Client: The target is an SRPBCC domain-containing protein from Thermomonosporaceae.

Target sequence: MTTREVSAAIDIDAAPERVWEVLTDFAGYPGWNPFIVRATGAPVPGTSVRLRIRSSAGWSATNKAKVLAAVPGIVLRWSARLIPIPGLAAGRHEFALTPTENGTRVVQSEVFSGALVPVMAKMLLKTEHDFYMLNEALRKQCENN

Starting minibinder: NPAFRLVLRTVEFWRKKYKAAKAIVERGGASEAERRAYRQARDTLNLTQIIAPDYQEEQRKKQ

Predicted starting complex, target first:
Amino acid sequence: MTTREVSAAIDIDAAPERVWEVLTDFAGYPGWNPFIVRATGAPVPGTSVRLRIRSSAGWSATNKAKVLAAVPGIVLRWSARLIPIPGLAAGRHEFALTPTENGTRVVQSEVFSGALVPVMAKMLLKTEHDFYMLNEALRKQCENN
Amino acid sequence: NPAFRLVLRTVEFWRKKYKAAKAIVERGGASEAERRAYRQARDTLNLTQIIAPDYQEEQRKKQ
């Protein structure tokens, strides 16, 4: 199966625990998150979160994402289909948090898989931009509101 | 190219689903499930159309 990865990293002047609190406060997303504009559910492995996505590439989606990992202060990972037909286009989304001397390094990434991935190159570049914008908004939310 | 034909077929599949779902919602009295299906078809068609033009443009540049 063809896969492609998109990632963006940021350093945030806040402890991993604070970054985790903001990332898992799903009810707060409409107030700060420019890419995942709404999320409902809980960060509990094996359960689902309903995500409303609004991409700078001009598409929107409501995805039912299965939580794969939720380790406080360390990793939040989920998977969802982008197109609701198995095998065409799916993604595994991850926020990975690592302590730094002054706070937290966040790496936001997604591994795209499916038969349509070979023809998605420009869309994936736009997705990288969406991740960057999310990361900057997350930093602002964590540091000095 | 198999991926190119797949994306075109995917666009047509969702165009048909969108048209049908829109007709149901526009008649009035649609259920919540029918409204969700309309929104899903609308959003999915838009996504597949964004993918399709990018692929067509990239193929023209390679000629």

Consultant: Every gain, loss or lack of change described here, like every structure, is computed rather than measured.

Client: What happens with W14F? In the binder's first helix, W14 rests against target P84 and I85.

Consultant: The modelled interaction is essentially unchanged, so the starting design remains the current lead. F14 keeps both contacts and adds target I83, while binder Q40 loses target P84. A smaller ring seems sufficient here.

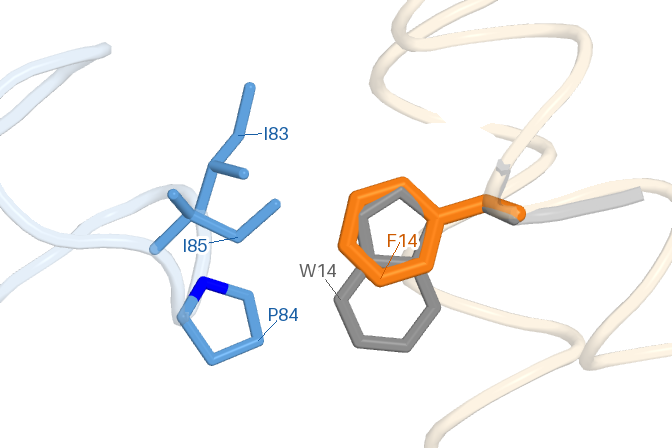
W14F beside target I83, P84 and I85, with the old side chain gray, the new one orange and target residues blue. Dashes in these pictures mark polar contacts in a single prediction; only those that persist from model to model count as bonds in the text.

Client: And F13A+D54W? F13 touches target I85, and D54, in the second helix, lies against target K122.

Consultant: This design underperforms badly in silico. No reliable binding arrangement emerges. Removing a nonpolar ring or replacing an acid near lysine could each be responsible.

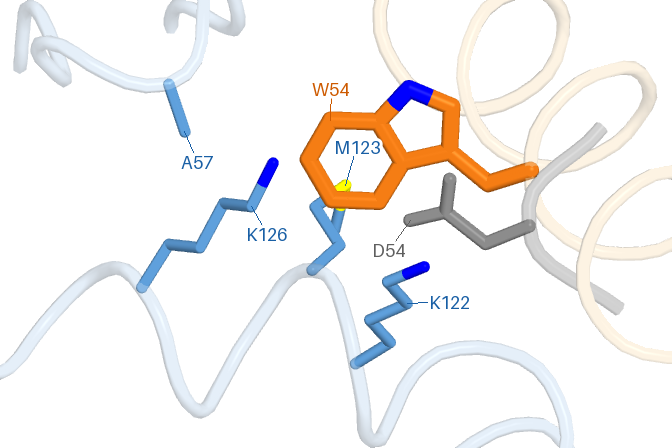
D54W with target A57, K122, M123 and K126.

Client: How about V7L+F13Y, both in the first helix? V7 contacts target L116, and F13 target I85.

Consultant: The pair is predicted to stabilize the complex and becomes the current lead. L7 reaches target V119 as well as L116, while Y13 stays on I85. Leucine's longer reach may cover more nonpolar surface, though neither mutation is assessed alone.

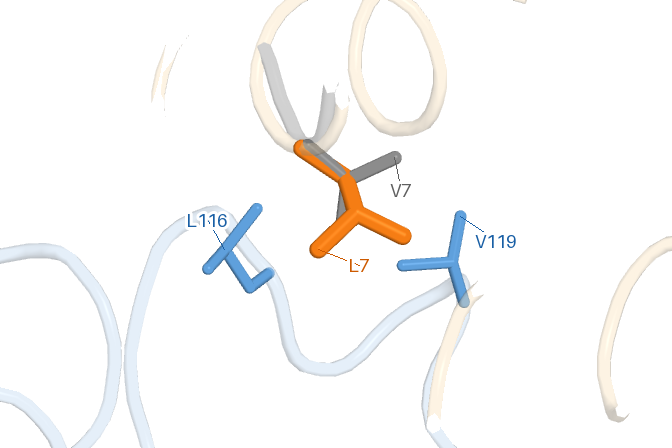
V7L with target L116 and V119.

Client: What about R36A, in the second helix? R36 has no lasting target contact.

Consultant: The calculation shows no real preference, and R36 stays. Alanine also makes no steady contact, which probably explains the tie.

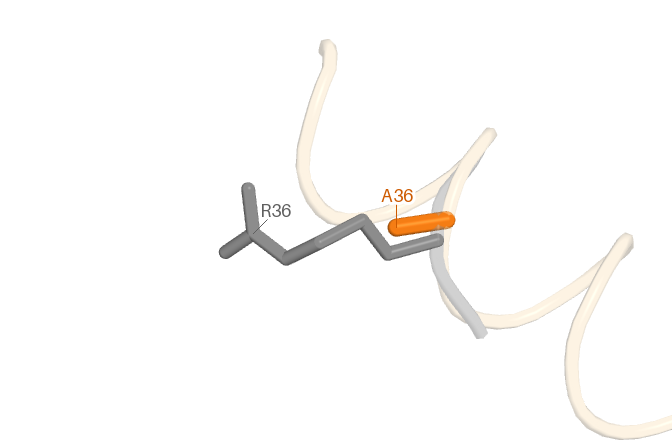
R36A, with no target residue near enough to draw.

Client: Next is L6W+L47F. L6, in the first helix, meets target L88 and L116; L47, in the second, meets target W59 and L82.

Consultant: That is a poorer predicted binder, so it is dropped. W6 keeps L88 but trades L116 for target A115. F47 adds target I83 and M123, binder T10 gains I83, and binder T44 loses target P84. Two larger rings may shift the fit despite the extra contacts.

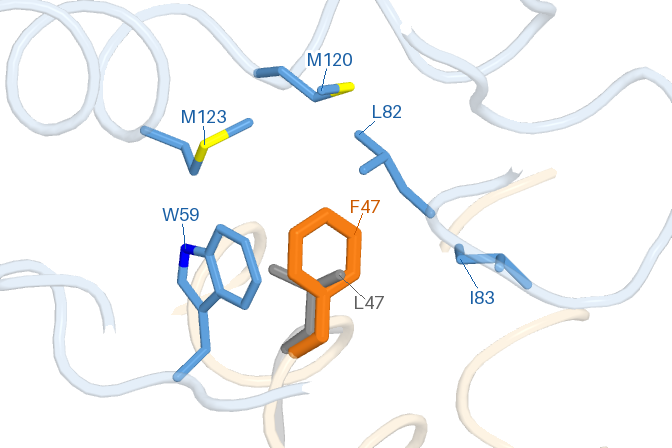
L47F with target W59, L82, I83, M120 and M123.

Client: Does Q56E matter? Q56, in the second helix, makes no consistent target contact.

Consultant: It comes out about level in silico and is not kept. Binder L6 picks up target A115, but E56 finds no partner, so its charge apparently contributes little.

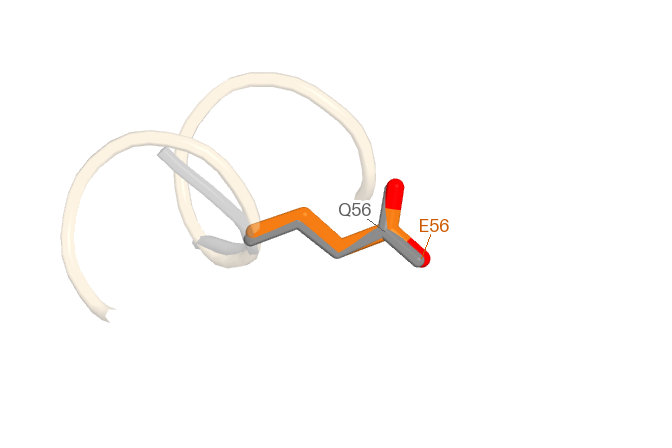
Q56E, with no target residue within drawing range.

Client: And T44G+D54Y, in the second helix? T44 touches target I83 and P84. D54 contacts target K122 and now forms a salt bridge with target K126.

Consultant: The calculation strongly disfavors it, and the lead stands. No dependable pose is found. Glycine removes packing and can loosen a helix, while tyrosine cannot make the salt bridge. Both designs with an aromatic at 54 fare badly, but each carries another mutation.

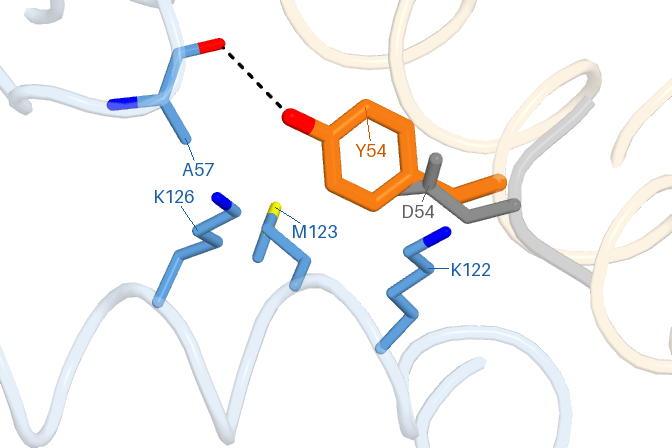
D54Y with target A57, K122, M123 and K126.

Client: What does P53A do? P53 sits in the second helix without steady target contact.

Consultant: The modelled interaction gets much stronger, making this the current lead, with V7L+F13Y retained. A53 has no steady contact either, so contacts don't explain the gain. Proline lacks the backbone NH for helical hydrogen bonding; alanine may let the helix position neighboring I51, D54 and Y55 better.

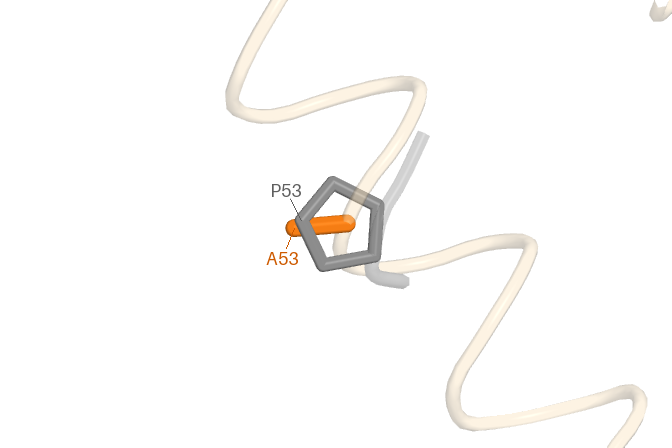
P53A, with no target residue close enough to show.

Client: How does A3D+Y55I fare? A3, early in the first helix, sits against target P118 and V119; Y55, in the second, also touches V119.

Consultant: It is predicted to destabilize the complex greatly and is discarded. D3 only grazes target A115, L116, P118 and V119, while I55 still contacts V119. Small contact gains elsewhere evidently don't compensate. A charge against this nonpolar patch is plausibly costly, though losing the ring at 55 may matter too.

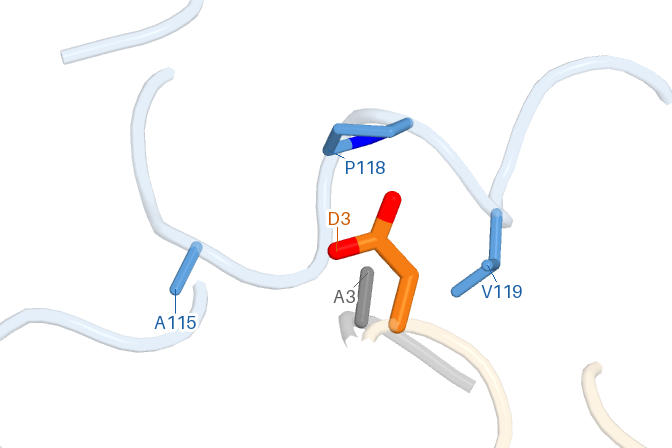
A3D with target A115, P118 and V119.

Client: And F4Y+Y55F? F4, in the first helix, just brushes target V119, which Y55 rests on.

Consultant: Predicted binding holds steady, as does the lead. Both new rings keep the old contacts, suggesting that neither position depends much on a hydroxyl.

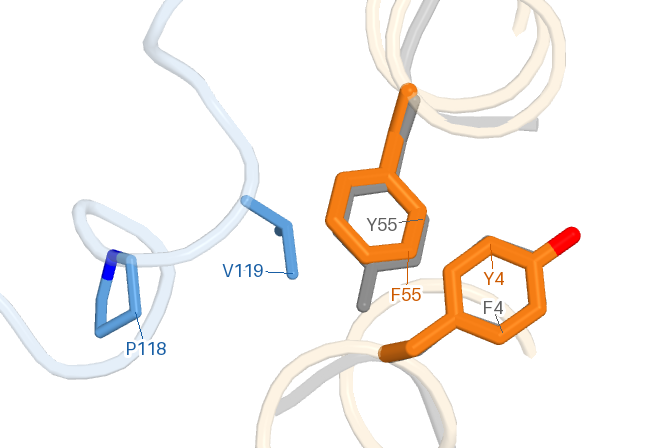
Y55F and F4Y with target P118 and V119.

Client: What about E26D+R39E, one in each helix? Neither original residue consistently touches the target.

Consultant: The calculation is indifferent, so neither is adopted. The replacements also lack steady contacts, which is presumably why even a charge reversal passes unnoticed.

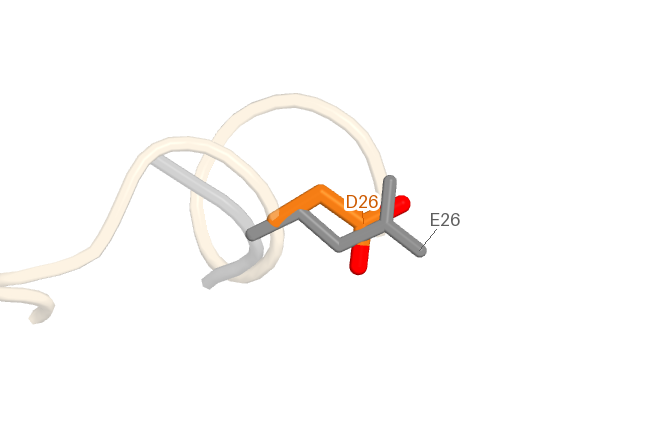
E26D, with no target residue nearby to draw.

Client: And E57K? E57, in the second helix, has no regular target partner.

Consultant: It performs comparably in silico, and E57 stays. K57 makes no lasting contact, apparently avoiding serious repulsion from target K122.

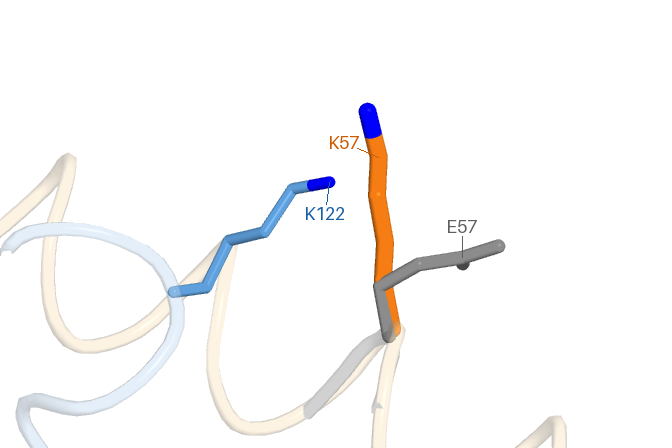
E57K with target K122.

Client: What of L47F+I50V? L47 contacts target W59 and L82, and I50, a turn further along, target G58 and W59.

Consultant: The modelled interaction hardly moves, leaving the lead in place. F47 again adds target I83 and M123, while V50 loses G58. Binder D43 and T44 gain target A61 and I83, respectively. Gains and losses may cancel. This casts suspicion on L6W in the earlier pairing, although I50V could be making room for the ring.

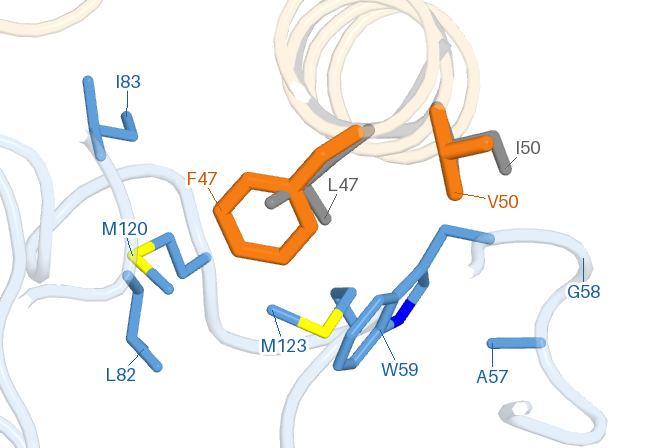
L47F and I50V with target A57, G58, W59, L82, I83, M120 and M123.

Client: Now L47A+E58K? L47 lies on target W59 and L82, and E58, late in the second helix, on target K122.

Consultant: This design is disfavored by the calculation and set aside. A47 only skims target W59 and M123, and K58 scarcely reaches target A121. Binder R36 also approaches the like-charged target R50. Lost nonpolar packing is a likely cause, but unfavorable charges may contribute.

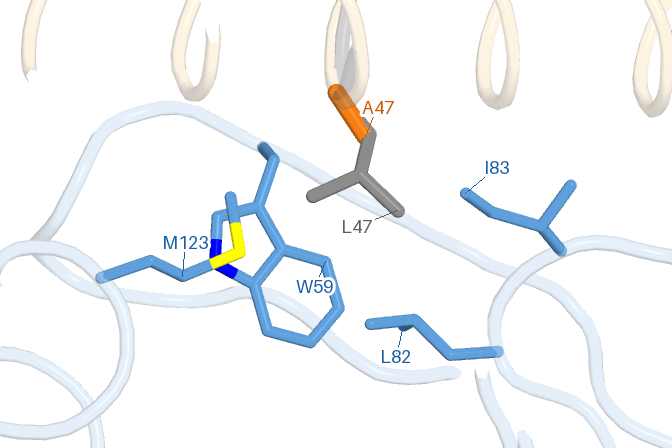
L47A with target W59, L82, I83 and M123.

Client: And E58M alone, changing that same neighbor of target K122?

Consultant: The predicted stability of the complex is about the same, so E58 remains. M58 contacts target A121 and K122, suggesting that packing can stand in for the acid.

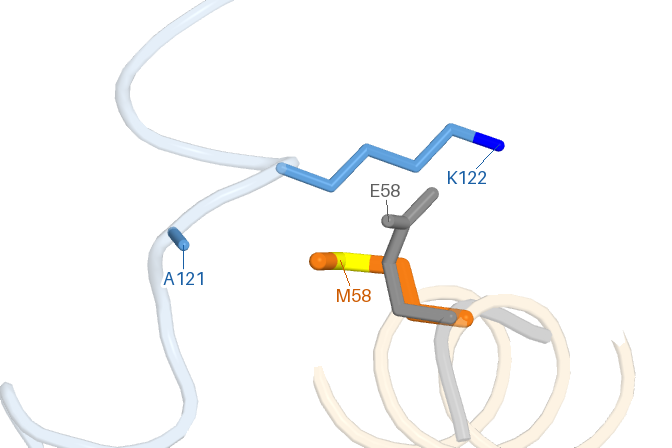
E58M with target A121 and K122.

Client: How about W14F+A30P? W14 touches target P84 and I85; A30, in the loop between the helices, has no steady contact.

Consultant: It ties with the current lead in silico and is not carried forward. F14 again adds target I83, and P30 stays clear of the interface. A loop probably accommodates proline more easily than a helix does.

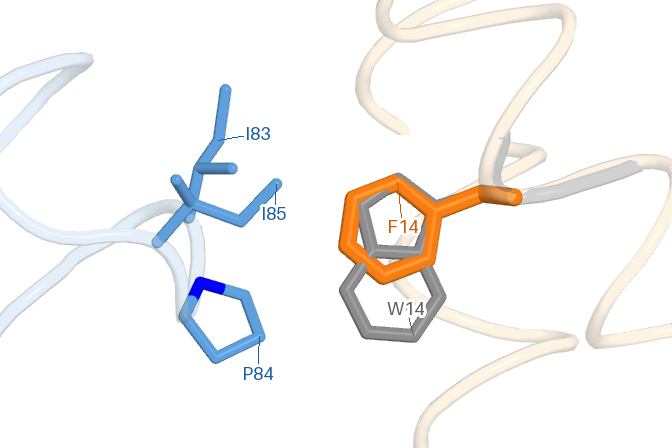
W14F with target I83, P84 and I85.

Client: Which design comes out best overall?

Consultant: The one carrying V7L+F13Y+P53A, a far better predicted binder than the start, with a confidently modelled interface.

Its sequence is: NPAFRLLLRTVEYWRKKYKAAKAIVERGGASEAERRAYRQARDTLNLTQIIAADYQEEQRKKQ

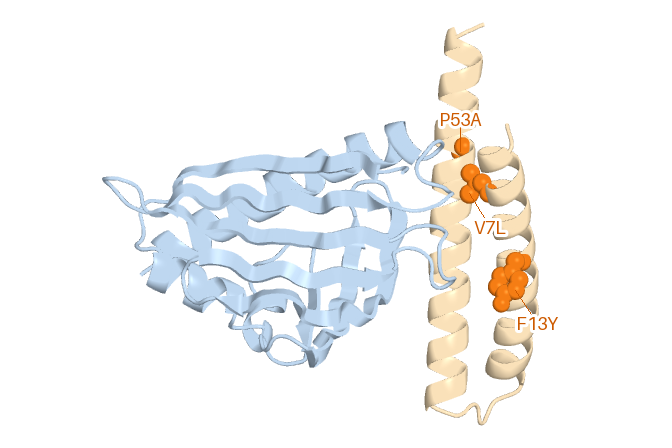
The whole final complex, with the target pale blue, the binder pale orange and side chains differing from the start as orange spheres.

Client: So what does this target want from a binder?

Consultant: The predictions favor nonpolar coverage of its loops. In the binder's first helix, that means small A3 against target P118 and V119, leucines at 6 and 7 across target L88, L116 and V119, and aromatics at 13 and 14 on target P84 and I85.

In the second helix, they favor a sizeable hydrophobic residue at 47 on target W59 and L82, with I50 also on W59, I51 on target M120 and M123, and a ring at 55 on V119. Binder T44 and T48 cover target P84 and I83. Binder D43 and D54 form salt bridges with target R52 and K126, and binder N46 hydrogen-bonds to the backbone of target G58, though no single mutation isolates these polar contacts.

The clearest thing to avoid is proline at 53, where alanine is much preferred. On the less certain evidence of paired mutations, the predictions also discourage charge at 3, tryptophan at 6, alanine at 13 or 47, glycine at 44, aromatics at 54, isoleucine at 55 and lysine at 58.